# Fitting an antibody to an allophanate hydrolase domain protein

A surface that mixes hydrocarbon, charged groups and exposed backbone poses a chemical problem: a binder must cover the nonpolar parts without leaving buried polar groups short of partners. The target here, an allophanate hydrolase C-terminal domain-containing protein from Streptomycetaceae, presented such a surface across its strands and loops.

Target sequence: MPRIFFNGQAMVGGPFHAKVADALIGPARTAPGYRFFSIDHSGGTDVCPGLLPDPTVDTAIEGELYDISLERLRDDVLPGEPRELELGVITLEDGSACFSMLLARGEAERGVHREITHHGGWRAYLATLGRTA

The binder was an antibody Fv, made of heavy-chain (HC) and light-chain (LC) variable domains, each numbered sequentially.

Starting design: VH: EVQLVESGGGLVQPKGSLKLSCAASGFDFSDYSMNWVRQAPGKGLEWVARILKKADGYVTYYADSVKDRFTISRDDSQSMLYLQMNNLKTEDTAMYYCVRGRFVYWGQGTSVTVSS VL: DIQMTQSPASLSASVGETVTITCRASGNEPIIVAWFQQKQGKSPQLLVYNTNYLLDGVPSRFSGSGSGTQYSLKINSLQPEDFGSYYCQHEPLSPATFGGGTKLEIK

Predicted structure:
């Protein structure tokens, strides 16, 4: 069963969690070397995070690990992902690799996304905005 | 600017010992894991050891070829990385590099020769 | 442990040519690969991380690609400064495993 790391809207309590809830393994962290961004669609009502590998930093990002079939990834997860994200592979804190949505090549260079790395995760960031989801 | 400067290399006989040092500057040393990587003359790169940063418990990892003979350690107050090498073998002859975390920054290396 | 088999061991090419160096991983799990350049007498320098991300300051003629067990570094339009040795690496597991290297020579 392939594993995927979710760090935003599909996590427990998030608006898209129901699609993947039965596949939850548990909380997880990336290995060091990841930056984290907030992507704002249309005035802040449609926000999602974006994860970016960067070997010059030692920061790690909180999320959740899931066992999800390739068919469900194709049919239930990927069609709903925004254009700013693309499927890639990351390293988790334990050194293992898994799938994850990453900020697409070129998006970081546009300079339009808010860097939120120092919050360490999506829930912590949303809490600074007074939000739970 | 990030700088890593190794020292302590030299000529040593088999079964001998050496302690390598790496002086780090230009960044907050305590925020980064650190590695040693070696390169035998005319050969490729071989990862030797890693020590995690304080926030991650200073956990250490070793290549099988050096396990139980080498000890990686760090002193965050002095921004120093160390490699204690015991029971040295001729196959430990190499240039030894100090390398930050995700392998972006490398020192210039210190040479170790293990020979009768 | 993942073993990285790099090929070719050496390669001769002319300035202006395009070359490809390959690295094959043992095992069946997804992996991430990094690529390093080492010029004679110098320390290695990271070029590509996370399989296909180019480190800032590395010329755009370098690119990484691959999936599954096959990974490649491509150098378009070779320049005189590109000659040296190249290494792939299985990123950041302990052990961090390097390939055996490829020596890229002018001619």
């Amino acid at each position: 069963m392939p594993r995927i790391f979710f760090n935003g809207q599909a996590m427990v309590g998030g608006p898209f969690h129901a699609k993947v809830a039965d596949a939850l393994i548990g909380p997880a962290r990336t290995a060091p070397g990841y930056r984290f961004f907030s992507i704002d669609h249309s005035g802040g009502t449609d926000v999602c995070p974006g994860l970016l590998p960067d070997p010059t930093v030692d920061t790690a990002i909180e999320g959740e690990l899931y066992d999800i079939s390739l068919e469900r990834l194709r049919d239930d997860v990927l069609p709903g992902e925004p254009r700013e994200l693309e499927l890639g592979v990351i390293t988790l804190e334990d050194g293992s690799a898994c799938f994850s949505m990453l900020l697409a090549r070129g998006e970081a260079e546009r300079g339009v996304h808010r860097e939120i790395t120092h919050h360490g995760g999506w829930r912590a960031y949303l809490a600074t905005l007074g939000r739970t989801a | 600017e990030v700088q890593l400067v190794e020292s302590g290399g030299g000529l040593v006989q088999p079964k001998g010992s050496l302690k390598l040092s790496c002086a780090a500057s230009g960044f907050d040393f305590s925020d980064y894991s650190m590695n040693w990587v070696r390169q035998a003359p005319g050969k490729g790169l071989e990862w030797v050891a890693r020590i995690l940063k304080k926030a991650d418990g200073y956990v250490t990892y070793y290549a099988d070829s050096v396990k139980d003979r080498f000890t990686i350690s760090r002193d965050d107050s002095q921004s120093m990385l160390y490699l204690q090498m015991n029971n040295l073998k001729t196959e430990d002859t190499a240039m030894y590099y100090c390398v930050r975390g995700r392998f972006v920054y490398w020192g210039q290396g210190t040479s170790v020769t293990v020979s009768s | 442990d993942i073993q990285m088999t790099q090929s070719p061991a050496s390669l001769s090419a002319s300035v202006g040519e395009t070359v490809t160096i390959t690295c094959r991983a043992s095992g069946n799990e997804p992996i991430i690969v990094a690529w390093f350049q080492q010029k004679q007498g110098k320390s290695p320098q990271l070029l590509v991380y996370n399989t296909n991300y180019l480190l800032d300051g590395v010329p755009s003629r370098f690119s990484g690609s691959g999936s599954g067990t096959q990974y490649s570094l491509k150098i378009n339009s070779l320049q005189p400064e590109d000659f040296g040795s190249y290494y792939c690496q299985h990123e950041p597991l302990s052990p961090a495993t390097f390939g055996g290297g490829t020596k890229l020579e002018i001619k």

All structures and binding outcomes described here were computed, and none was measured. Each variant was compared with its parent, the best design up to that point.

## 1. LC Pro92 to Arg

LC Pro92, in CDR-L3, only grazed target Thr91 and Gly95. The Arg variant was predicted to bind less avidly than the parent and was discarded.

Arginine made only a glancing contact with Gly95. It may have cost the loop the rigidity of proline while finding no partner for its charge.

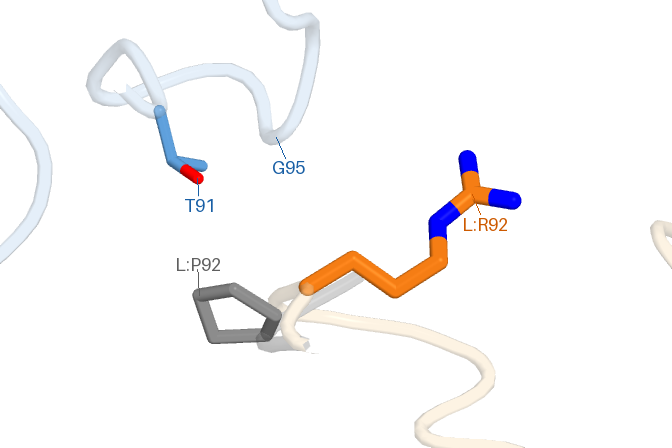
LC Pro92 (gray) to Arg (orange), with target Thr91 and Gly95 in blue. Each close-up shows one of several predicted models, with close polar atoms joined by dashes; the text goes by what most predictions agree on, which may be fewer bonds.

## 2. LC Pro30 to Met

LC Pro30, in CDR-L1, rested against target Val89. The Met mutant was expected to bind more avidly, and it became the parent.

Methionine kept the Val89 contact and also reached target Ala97, Cys98 and Phe99. Its long, flexible side chain probably covered nonpolar strand surface that the compact proline ring could not. Elsewhere, a close approach between two acids, HC Asp56 and target Glu93, disappeared.

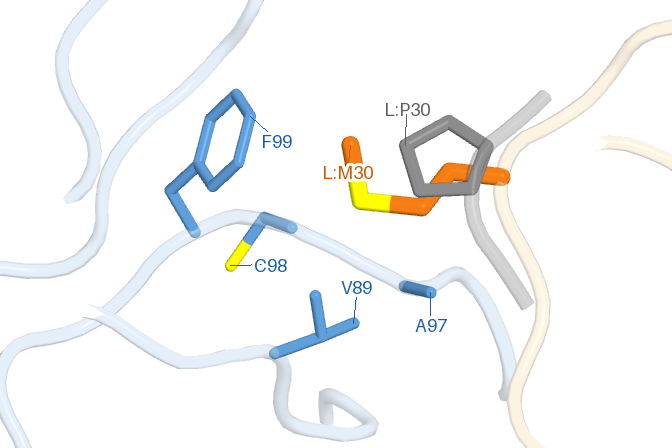
LC Pro30 to Met, with target Val89, Ala97, Cys98 and Phe99.

## 3. HC Asp31 to Thr

HC Asp31, in CDR-H1, made marginal contact with target Asp58. With Thr in its place, predicted binding was much as before, and the parent was retained.

Threonine was equally peripheral, which may explain why removing the charge mattered little. Neighbouring HC Tyr32 gained a hydrogen bond to the backbone of target Thr56, without evident benefit.

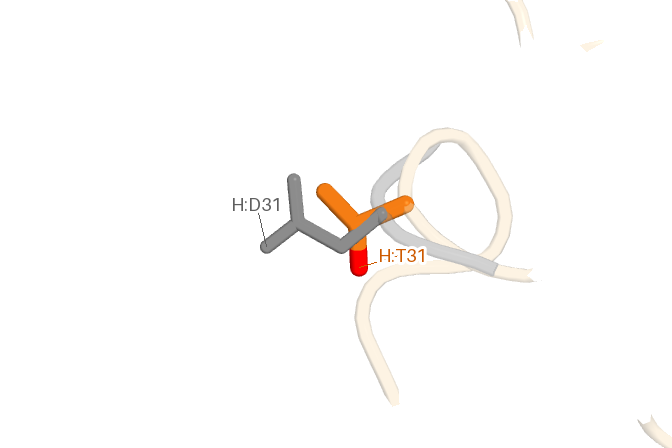
HC Asp31 to Thr, with no target residue near enough to be drawn.

## 4. HC Arg102 to Asp

HC Arg102, in CDR-H3, hydrogen-bonded to the backbone of target Pro32 and lay against Gly33 and Pro55. The Asp variant was predicted to bind far less avidly than the parent and was rejected.

The complex could not be modelled reliably. Aspartate is short and cannot donate a side-chain hydrogen bond, and its charge may have been repelled by the target loop carrying Asp54 and Asp58.

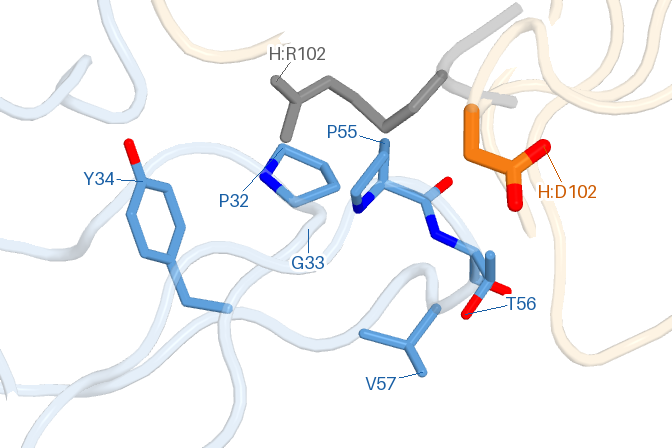
HC Arg102 to Asp, superimposed on the parent's pose, with target Pro32, Gly33, Tyr34 and Pro55.

## 5. LC Ile32 to Val and LC Glu91 to Asn

LC Ile32, in CDR-L1, touched target Val89, whereas LC Glu91, in CDR-L3, had no consistent target contact. The double mutant was expected to bind more avidly than the parent, and both mutations were carried forward alongside LC Met30.

Valine contacted both Val89 and Ile90 of the target, while LC Asn91 still had no steady partner there. The smaller side chain may have let the loop settle closer, or removing a charge near the interface may have helped. Neither mutation was tested alone, so the credit could not be assigned.

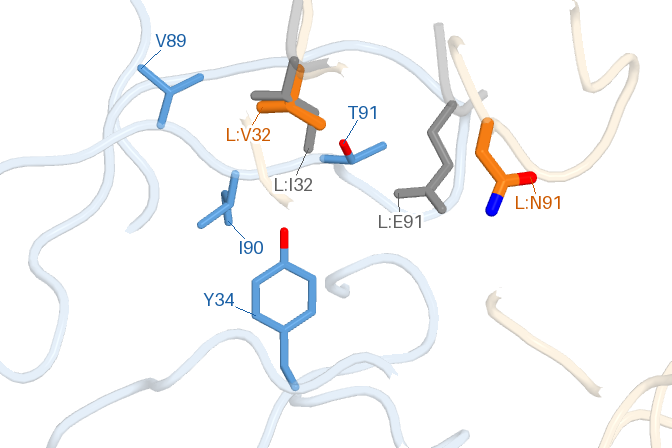
LC Ile32 to Val and LC Glu91 to Asn, with target Tyr34, Val89, Ile90 and Thr91.

## 6. HC Leu52 to Arg

HC Leu52, in CDR-H2, made no lasting contact with the target. With Arg there, computed binding was about the same, so leucine stayed.

Arginine formed a salt bridge with target Glu93 but also approached target Arg29. The attraction and repulsion plausibly cancelled, a reason to inspect every charge around a prospective salt bridge.

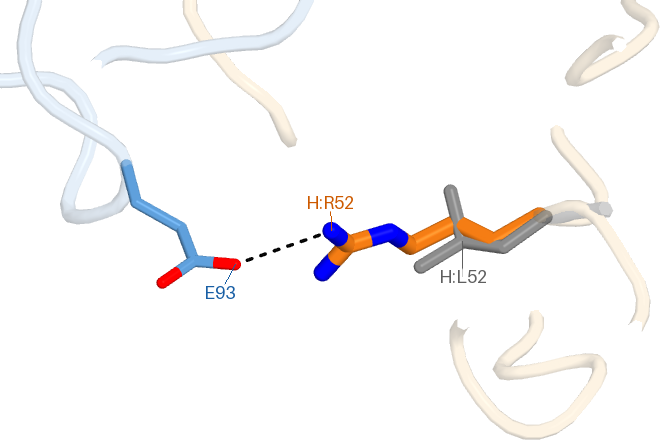
HC Leu52 to Arg, with target Glu93.

## 7. LC Val32 to Tyr

LC Val32 sat against target Val89 and Ile90. The Tyr variant was predicted to bind much less avidly than the parent and was dropped.

No dependable binding geometry emerged. A space that had accommodated isoleucine and valine was probably too tight for a rigid phenol ring.

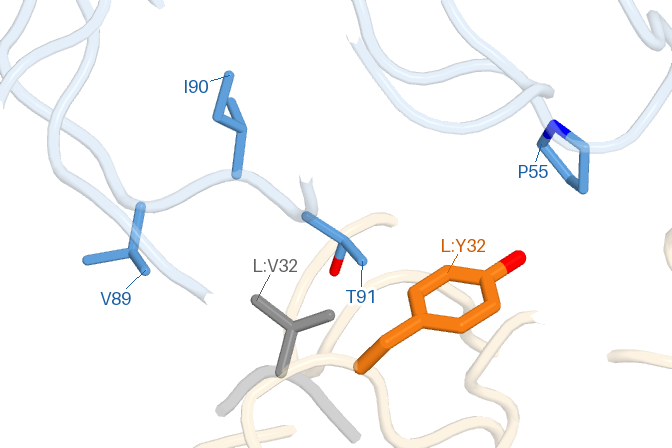
LC Val32 to Tyr, with target Pro55, Val89, Ile90 and Thr91.

## 8. HC Tyr32 to Phe

In this parent, HC Tyr32 of CDR-H1 lay against target Val57 and Asp58 and hydrogen-bonded to the backbone of Thr56. The Phe mutant was expected to bind about as well as the parent and was not adopted.

Phenylalanine lost the hydrogen bond but preserved both packing contacts. The hydroxyl apparently added little, perhaps because bonding to the target only repaid the cost of leaving water.

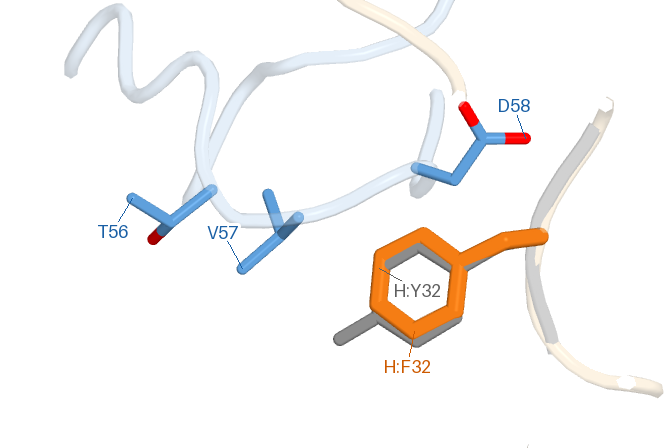
HC Tyr32 to Phe, with target Thr56, Val57 and Asp58.

## 9. LC Asn50 to Lys

LC Asn50, in CDR-L2, touched target Pro53 and hydrogen-bonded to Tyr34 and the backbone of Val89. With Lys, the binder was predicted to bind far less avidly, and asparagine was kept.

The variant could not be placed on the target with confidence. A compact amide can both donate and accept hydrogen bonds, whereas lysine only donates, and its length and charge probably fitted poorly among these largely nonpolar neighbours.

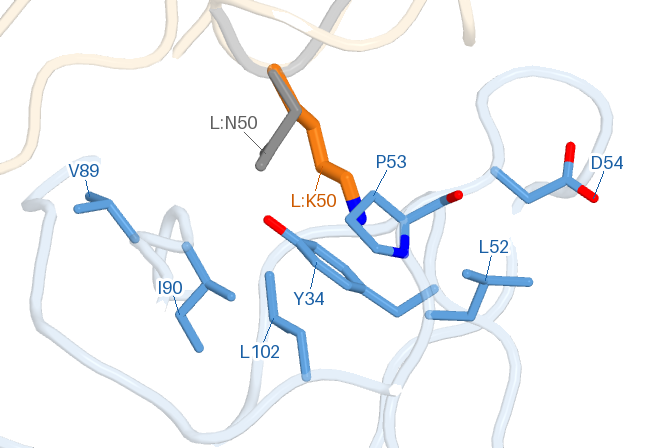
LC Asn50 to Lys, superimposed on the parent's pose, with target Tyr34, Pro53, Val89 and nearby residues.

## 10. LC Tyr49 to Val

LC Tyr49, a framework residue, spanned target Pro53 and Pro55. The Val variant was computed to bind less avidly than the parent and was set aside.

Valine reached only Pro55. LC Leu55 also gained contact with that proline, but LC Asn52 lost a hydrogen bond to target Arg105. Aromatic faces pair well with proline rings, and valine was probably too small to substitute.

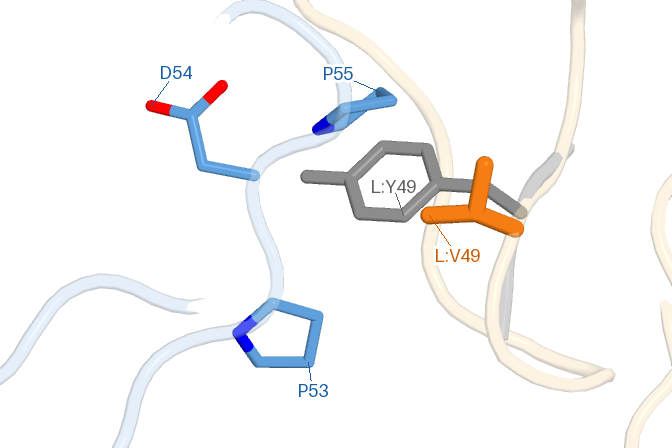
LC Tyr49 to Val, with target Pro53, Asp54 and Pro55.

## 11. HC Arg100 to Glu

HC Arg100, in CDR-H3, hydrogen-bonded to the backbone of target Thr56. The Glu mutant was expected to bind far less avidly than the parent and was rejected.

Its modelled position was too uncertain to assign contacts. The mutation replaced a hydrogen-bond donor with a negative charge beside an acidic target loop, and either the loss or the repulsion could have been responsible.

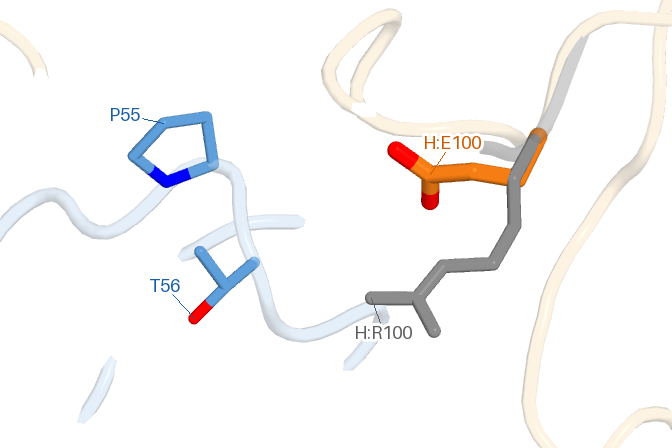
HC Arg100 to Glu, superimposed on the parent's pose, with target Pro55 and Thr56.

## 12. HC Ser33 to Met and LC Asn50 to Leu

HC Ser33, in CDR-H1, hydrogen-bonded to target Asp58 through both backbone and side chain. LC Asn50 bridged target Tyr34 and the Val89 backbone beside Pro53. With both mutations, predicted binding was much weaker, and neither was kept.

Methionine contacted target Pro32 and Asp58 but retained only the backbone hydrogen bond. Leucine touched Tyr34 and Pro53 and made neither of asparagine's hydrogen bonds. LC Val32 also parted from target Ile90, and LC Pro92 from Gly95, although HC Asp56 escaped the like charge of target Asp58. Nonpolar contact apparently failed to repay the lost hydrogen bonds, but each mutation's share remained unknown.

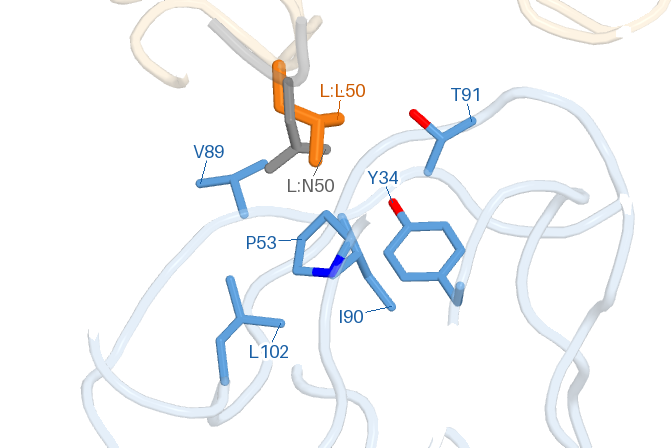
LC Asn50 to Leu, with target Tyr34, Pro53, Val89 and nearby residues.

## 13. HC Arg102 to Gln

HC Arg102 now lay against target Pro32 and Pro55, still hydrogen-bonded to the Pro32 backbone. The Gln variant was predicted to bind about as well as the parent, which was retained.

Glutamine touched both prolines and exchanged the backbone bond for one to target Asp58. Elsewhere, HC Asp56 no longer crowded Asp58, and LC Val32 lost target Ile90. Positive charge thus seemed dispensable here, suggesting that aspartate had suffered from its negative charge, short reach or lack of a donor.

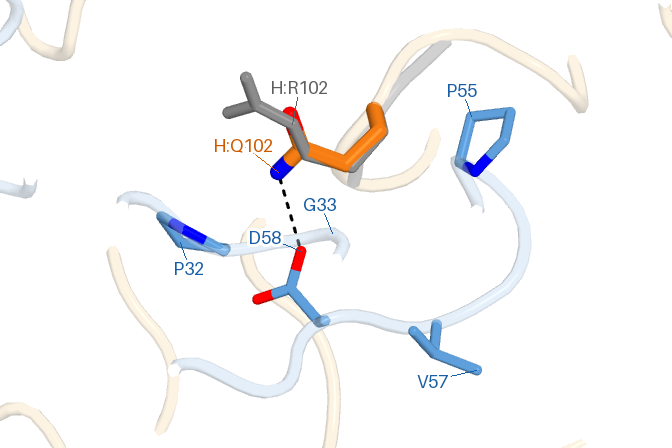
HC Arg102 to Gln, with target Pro32, Gly33, Pro55, Val57 and Asp58.

## 14. LC Val32 to Phe

LC Val32 contacted the target strand at Val89 and Ile90. The Phe mutant was expected to bind far less avidly than the parent and was discarded.

Like tyrosine, phenylalanine yielded no trustworthy complex. Because it lacks the hydroxyl, the bulk of the ring was the likelier cause in both cases.

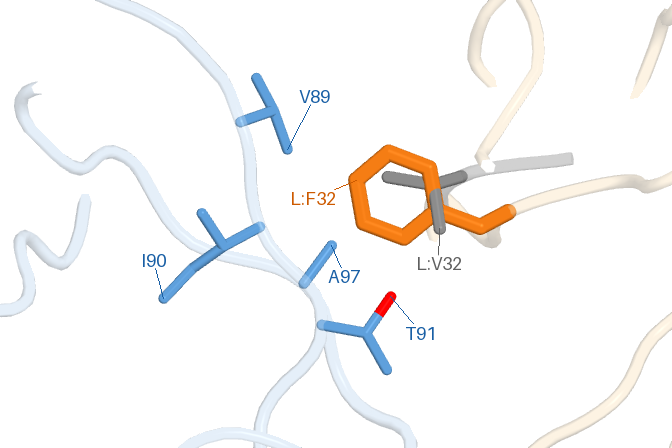
LC Val32 to Phe, with target Val89, Ile90, Thr91 and Ala97.

## 15. LC Tyr49 to Trp

LC Tyr49 covered target Pro53 and Pro55. With Trp, the binder was predicted to bind less avidly, so tyrosine stayed.

Tryptophan kept both proline contacts, and LC Tyr53 gained one with target Leu102, but LC Leu93 lost target Pro32 and Glu93. The local contacts did not explain the decline, though the larger ring may have shifted the light chain.

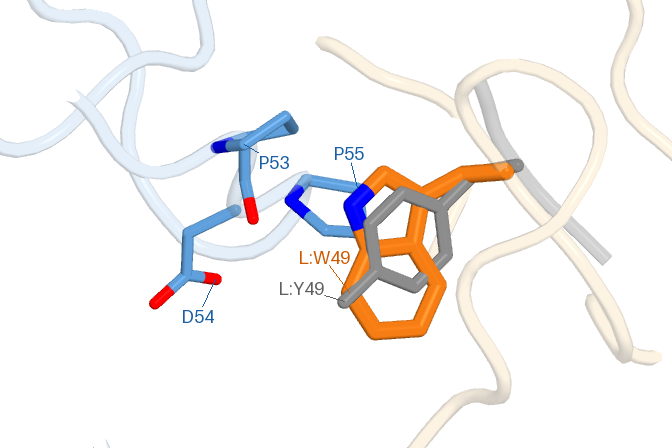
LC Tyr49 to Trp, with target Pro53, Asp54 and Pro55.

## 16. HC Tyr32 to His and HC Ser33 to Gly

HC Tyr32 engaged target Thr56, Val57 and Asp58, while HC Ser33 hydrogen-bonded to Asp58. The double variant was computed to bind about as well as the parent and was not adopted.

Histidine touched only Asp58, glycine kept the backbone hydrogen bond to it, and LC Leu93 lost contact with target Glu93. This part of CDR-H1 may have relied more on its backbone than its side chains, although the mutations could have offset each other.

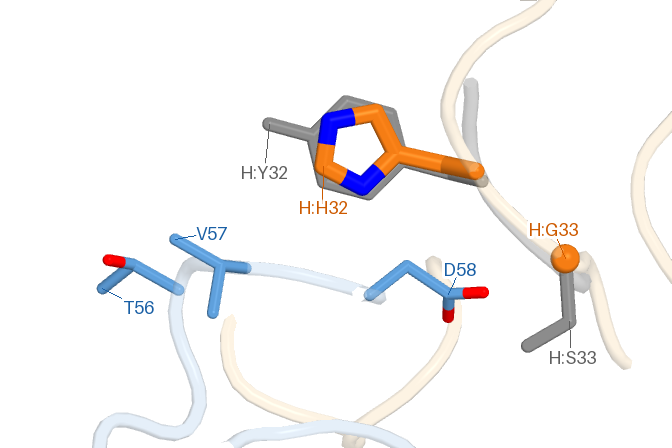
HC Tyr32 to His and HC Ser33 to Gly, with target Thr56, Val57 and Asp58.

## The best design and the target's preferences

Variant 5 was the best overall. It carried LC Pro30 to Met, Ile32 to Val and Glu91 to Asn, had a confidently modelled interface, and was predicted to bind far more avidly than the starting design.

Final design: VH: EVQLVESGGGLVQPKGSLKLSCAASGFDFSDYSMNWVRQAPGKGLEWVARILKKADGYVTYYADSVKDRFTISRDDSQSMLYLQMNNLKTEDTAMYYCVRGRFVYWGQGTSVTVSS VL: DIQMTQSPASLSASVGETVTITCRASGNEMIVVAWFQQKQGKSPQLLVYNTNYLLDGVPSRFSGSGSGTQYSLKINSLQPEDFGSYYCQHNPLSPATFGGGTKLEIK

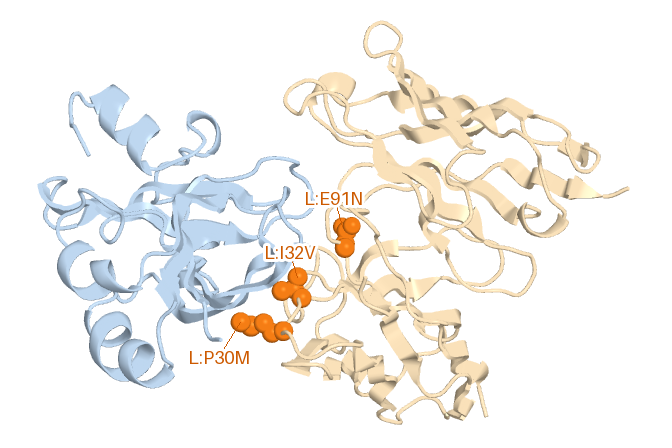
The final complex, with the target pale blue, the binder pale orange and side chains that differ from the start as orange spheres.

On the light chain, the predictions favored closely fitted side chains: flexible, nonpolar Met30 across target Val89 and Ala97 through Phe99, and small, aliphatic Val32 against Val89 and Ile90, the latter introduced together with LC Asn91. They also favored LC Tyr49 over target Pro53 and Pro55, and the compact amide of LC Asn50 between target Tyr34 and the Val89 backbone.

On the heavy chain, they favored long hydrogen-bond donors beside the target's acidic loop: Arg at HC 100, and Arg or Gln at HC 102. HC Lys53, never varied, and the backbone of HC Ser33 engaged target Asp58. The substitutions tried at HC 31, 32 and 52 made little difference.

The predictions argued against acids at HC 100 or 102, aromatic rings at LC 32, Lys at LC 50, Val or Trp at LC 49, Arg at LC 92, and nonpolar replacements at HC 33 and LC 50 together.